Tuning a minibinder against cold shock protein CspA

One face of the cold shock protein CspA from Pseudomonadota is a beta sheet with exposed aromatic rings, bordered by lysine-rich loops. A 92-residue helical minibinder is designed to cover this surface. The structures and outcomes here all come from computer prediction, with nothing measured in the lab.

Target sequence: MRESGVVRAFDPLKGYGFIRREKGKDVFFFYSEISEEDRLLYVGDIVSFVVEIKPKGPSALDVRREGRLFI

Starting binder: MTIEEVLLKHFGALMDNLKEDTPENLKELKKTTKEVIEQTEDEEIKNLMKDLYEKLEKAKNADERFNVGHKFIGGVLDNKELKRVFLEFMSQ

Predicted starting complex, target first:
């Protein structure tokens, strides 16, 4: 289902990022999975996402920014 | 094994390490990095893998290894052959 986590890495030029989960392994996402119109994320942003589990492991779909811990 | 199969194995080890930094995952990542170096005929790929290996050896902790690994993905996505195989891996 939908989980939440914190952006650990984000490179909009190369088109990928990683999210740190409170439980479980970090998850990878492609830039195209960001549902925000401008697709702007920063390290430390709080995001929600759907986890897709495949033989290669979990990755994140439908990534949405929910807030930021600190600026 | 074909170079493509070696690369798929390497990308599996890379993603395992990036998602969870354990001694076992780091060992497998280093091993498969060397396997690509040994088998590839592409000098750009060989140089990217040598750089990855050297930086993983120099990294002092899990945070430094994470930075090395995810920035290496940037290099992968900039190389046509590596990108093709990486996207195939991610589609599995």

The binder's first, fourth and fifth helices lie over the target's aromatic Y16, F18, F28 and F30, with target R8, K14, K25 and K56 around the rim. Each candidate is made from, and compared with, the best design so far, called the reference.

The first candidate carries N17L, at a first-helix position with no steady target contact. Predicted binding is about the same, and the starting design remains the reference. The leucine finds no lasting partner either.

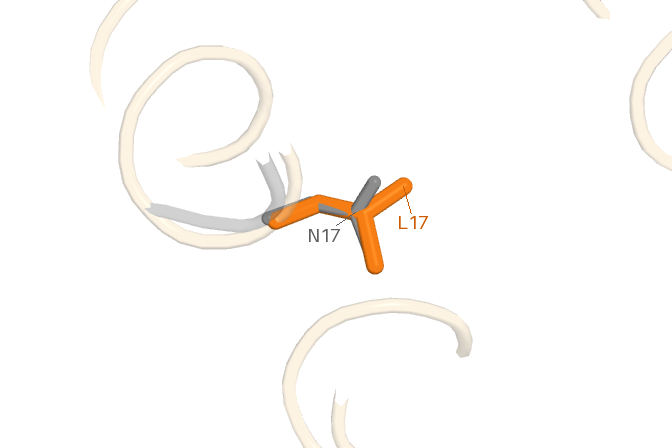
N17L is shown with the old side chain in gray and the new in orange, and no target residue (blue in other close-ups) is near enough to draw. Here and below, any dashes link polar atoms that lie close in one sampled model; the text goes by what most predictions agree on, which may be fewer bonds.

Next come L18A, E20V and S91Q together. Binder L18 rests on target F18, E20 in the following loop lies against K25, and S91 in the fifth helix grazes K54. This is a poorer predicted binder, which the model cannot place with confidence. Reduced cover for F18 may contribute, but the mutations cannot be separated.

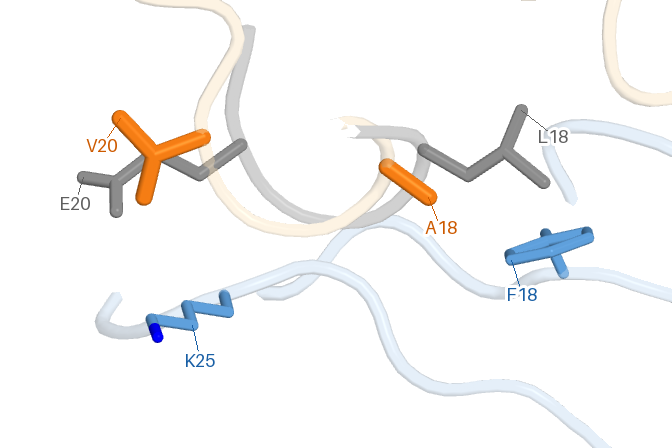
L18A and E20V are overlaid on the reference pose beside target F18 and K25.

The same positions then take L18K, E20W and S91Y. By the model, this candidate is less likely to bind, and its placement is uncertain. Both sets remove a leucine from an aromatic ring, although both also change E20 and S91.

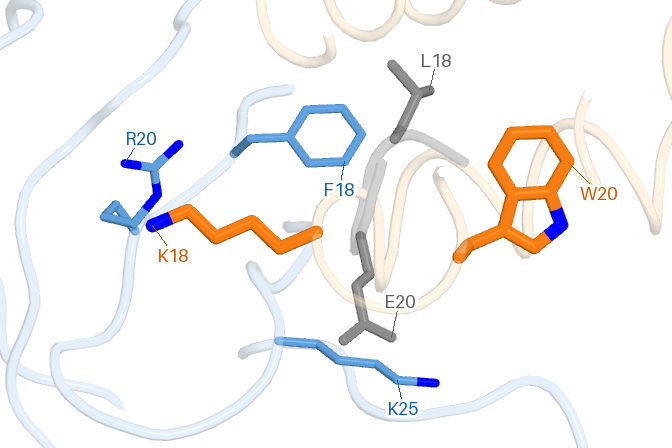
L18K and E20W are overlaid on the reference pose near target F18, R20 and K25.

F66Y adds a hydroxyl to a fourth-helix ring that sits against target R8, A9 and F18. The mutation is expected to hurt. No reliable complex emerges, but the site may lack room or a hydrogen-bond partner for the hydroxyl.

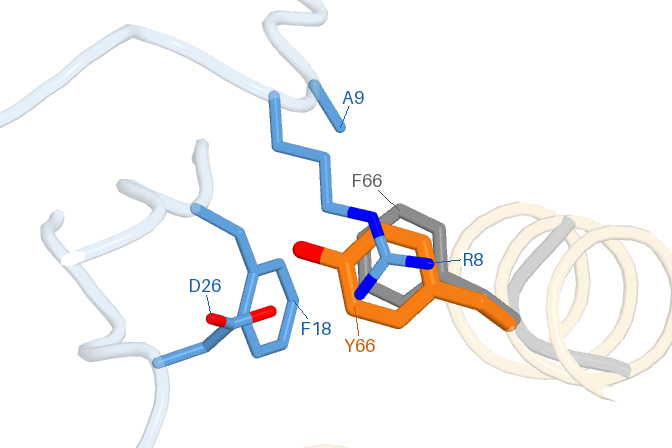
F66Y is laid onto the reference pose among target R8, A9, F18 and D26.

Another candidate combines F66G with F89A and M90L in the fifth helix, where F89 touches target K56 and M90 touches F28, F30 and K56. The combination is computed to be unfavorable, with no clear binding arrangement. Removing two rings plausibly costs packing at both ends of the interface.

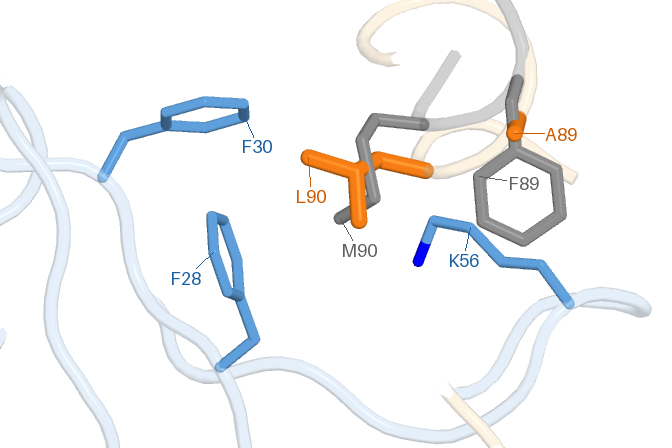
M90L and F89A are laid onto the reference pose with target F28, F30 and K56.

D78P replaces a fourth-helix aspartate that forms a salt bridge with target K14. The result is a poorer predicted binder with an uncertain position. Proline removes the charge pairing and may also disturb the helix.

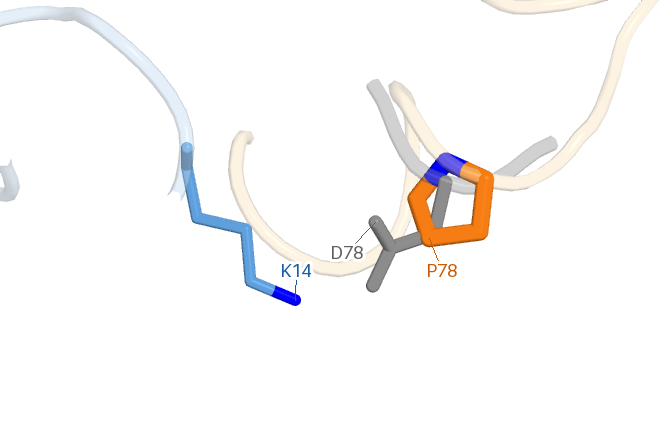
D78P is overlaid on the reference pose next to target K14.

M15E, D78W and F89D alter residues that meet target F18 and F28, K14, and K56, respectively. Together they are expected to hurt, and the model finds no convincing fit. A charge against aromatic rings and a missing salt bridge are both possible causes.

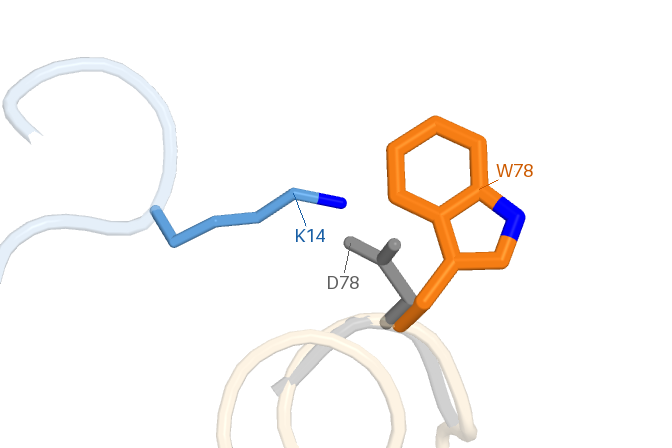
D78W is laid onto the reference pose beside target K14.

K19Q changes a first-helix lysine that lies against target K25 and D26, pairs its backbone with that of D26, and hydrogen-bonds to the backbone of P58. By the model, this candidate is far more likely to bind, and it becomes the reference. Glutamine keeps those contacts, settles against P58 and adds a hydrogen bond to the D26 backbone. Its amide can both donate and accept hydrogen bonds, which probably suits this loop's exposed backbone. Removing a positive charge beside target K25 may help too.

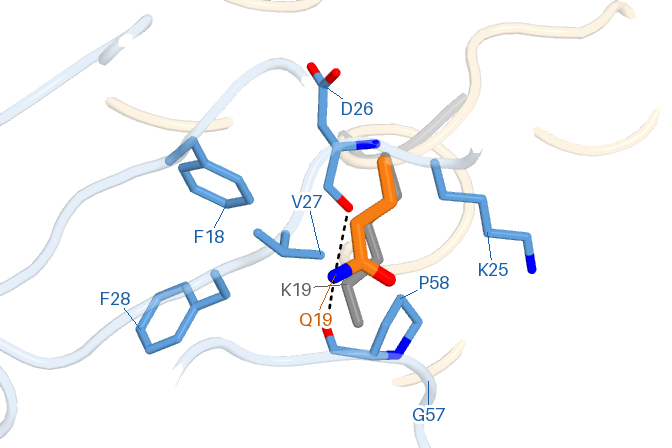
K19Q is shown with target residues including K25, D26 and P58.

With Q19 in place, the next candidate adds G12K, V85I and S91A. Binder G12 and V85 have no steady target contact, and S91 only brushes K54. Predicted binding is essentially unchanged, so the mutations are not kept. K12 just reaches target P55, I85 finds no partner, and A91 still brushes K54.

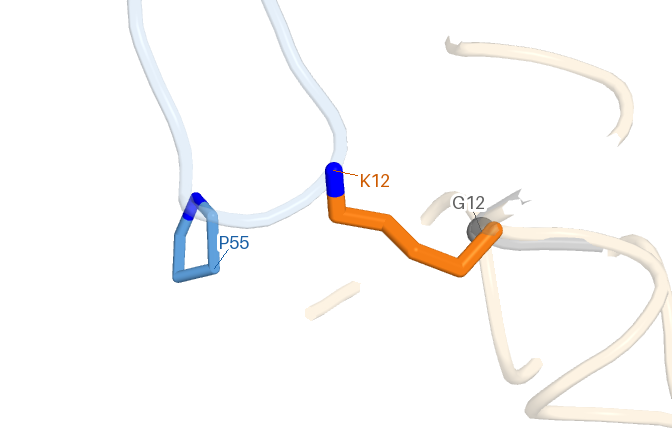
G12K is shown with target P55.

D78L returns to the aspartate paired with target K14. It is computed to be unfavorable. Leucine still touches K14 but cannot form the salt bridge, and neighboring binder L77 loses its contact with that lysine. New contacts elsewhere, with target Y16, F28 and K54, do not compensate. As with the earlier replacements here, losing the negative charge is a plausible cause.

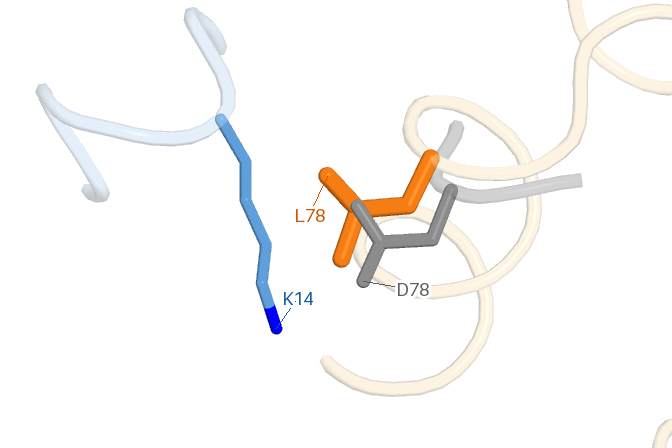
D78L is shown beside target K14.

F66W, H70L and M90T come next. Binder H70, in the fourth helix, touches target A9 and F18 and makes a backbone hydrogen bond to Y16. F66 shares that patch, while M90 covers F28, F30 and K56. The candidate is a far poorer predicted binder and cannot be confidently positioned. Crowding by tryptophan or thinner packing at the other two sites could be responsible.

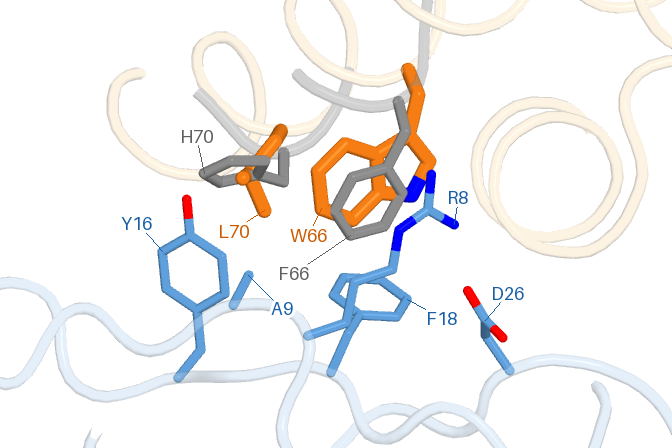
H70L and F66W are shown with target R8, A9, Y16, F18 and D26.

Another candidate changes the same histidine through H70F, alongside N25R and N47S in the second and third helices, where neither asparagine steadily touches the target. It is a far better predicted binder, and all three mutations join the reference. F70 retains the histidine's contacts and also presses against target F10, D11, Y16 and G17, while binder G74 gains a backbone hydrogen bond to Y16. Binder E20 and D78 lose their packing against K25 and K14, though the salt bridge survives. S47 makes no steady contact, and R25 sits near the like charge of target K25. A nonpolar ring fitting the sheet more fully is therefore the likeliest explanation, but no candidate isolates H70F.

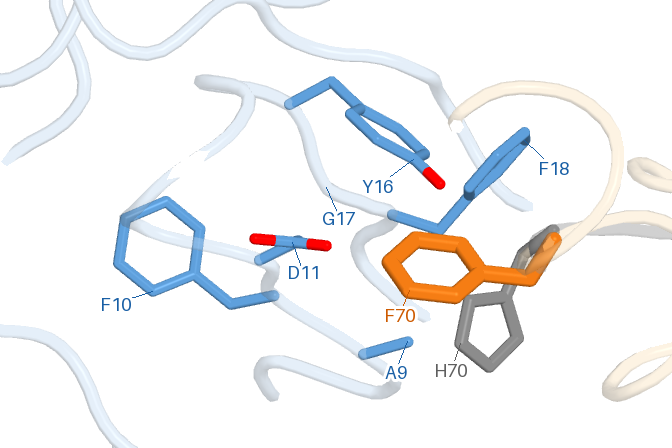
H70F is shown among target A9, F10, D11, Y16, G17 and F18.

S91A is then tried alone, on a serine that now makes a backbone hydrogen bond to target K54. It is computed to be neutral and is set aside. Alanine only skims K54, suggesting that this peripheral bond adds little.

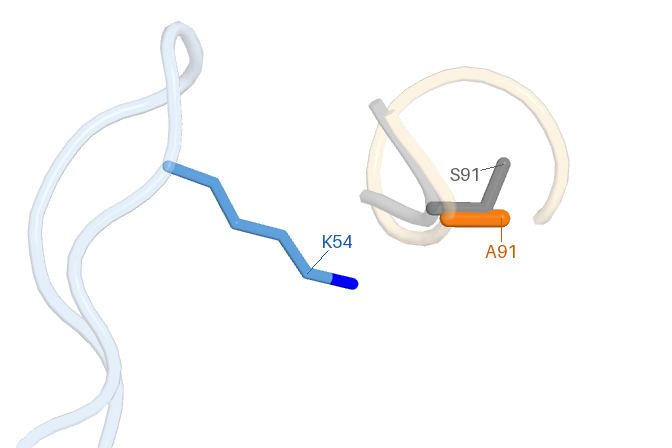
S91A is shown next to target K54.

G12K also returns alone, at a first-helix glycine that still lacks a steady partner. The candidate is about as likely to bind as the reference, by the model, so glycine stays. The lysine's contacts with target P55 and K56 seem too light to matter.

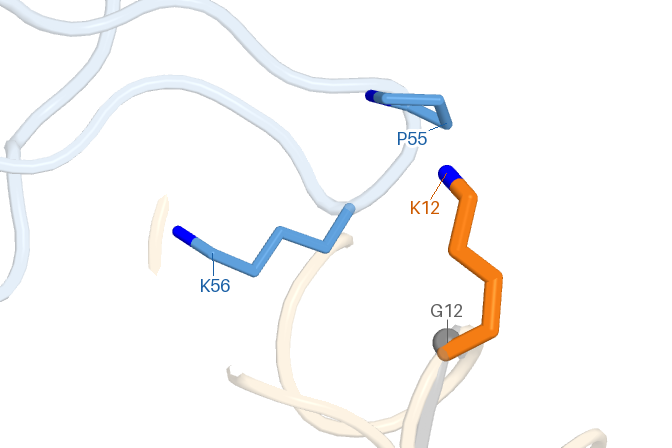
G12K is shown near target P55 and K56.

L87M swaps a fifth-helix leucine that rests on target F30. Predicted binding holds level, and the reference stands. Methionine covers the same ring, so either nonpolar side chain appears to serve.

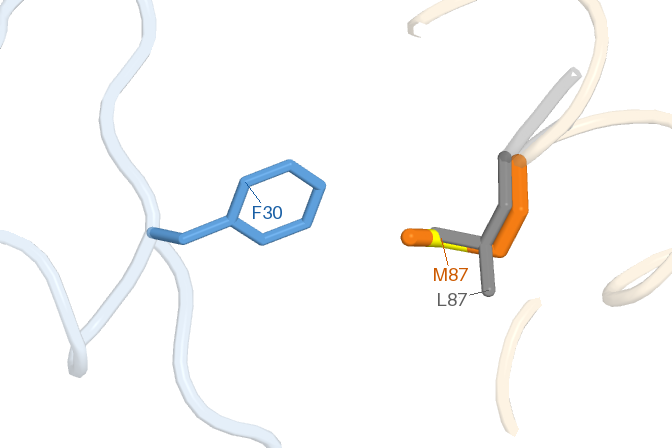
L87M is shown with target F30.

G74W, F86Y and Q92D arrive together. Binder G74 makes backbone hydrogen bonds to target K14 and Y16, F86 lies on F28, and Q92 lightly touches K54, P55 and K56. The set is expected to hurt badly, and no dependable complex is predicted. Tryptophan may not fit where glycine lets the helix approach closely, though the other mutations could contribute.

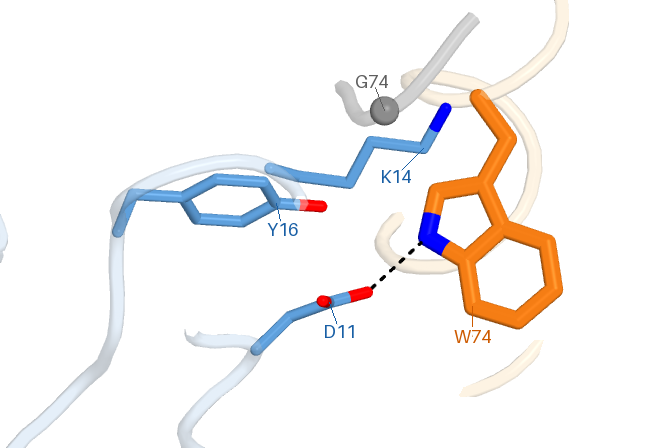
G74W is shown with target D11, K14 and Y16.

The best design carries K19Q, N25R, N47S and H70F. It is a far better predicted binder than the start, with a confidently modelled interface.

Final binder: MTIEEVLLKHFGALMDNLQEDTPERLKELKKTTKEVIEQTEDEEIKSLMKDLYEKLEKAKNADERFNVGFKFIGGVLDNKELKRVFLEFMSQ

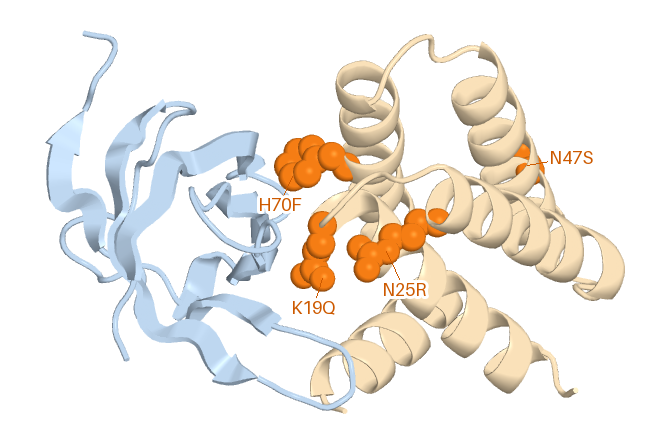
The final complex shows the target in pale blue and the binder in pale orange, with side chains changed from the start as orange spheres.

For this target, the predictions favor nonpolar cover over the aromatic sheet. Binder F66 and F70 occupy the patch around target A9 and F18, supported by M15, L18, I73 and L77, while F86, M90 and a leucine or methionine at 87 cover target F28 and F30. At the rim, they favor matched polar partners: a neutral glutamine at 19 for the backbone of target D26 and P58, and an aspartate at 78 for K14. Binder D63 pairs with target R8, although no candidate tests it.

The clearest things to avoid are a hydroxyl on the ring at binder position 66 and loss of the charge at 78. Combined mutations also argue, less directly, against shrinking or charging the nonpolar contacts and against bulk at G74. The changes tried at binder positions 12, 17 and 85, like alanine at 91, make little predicted difference.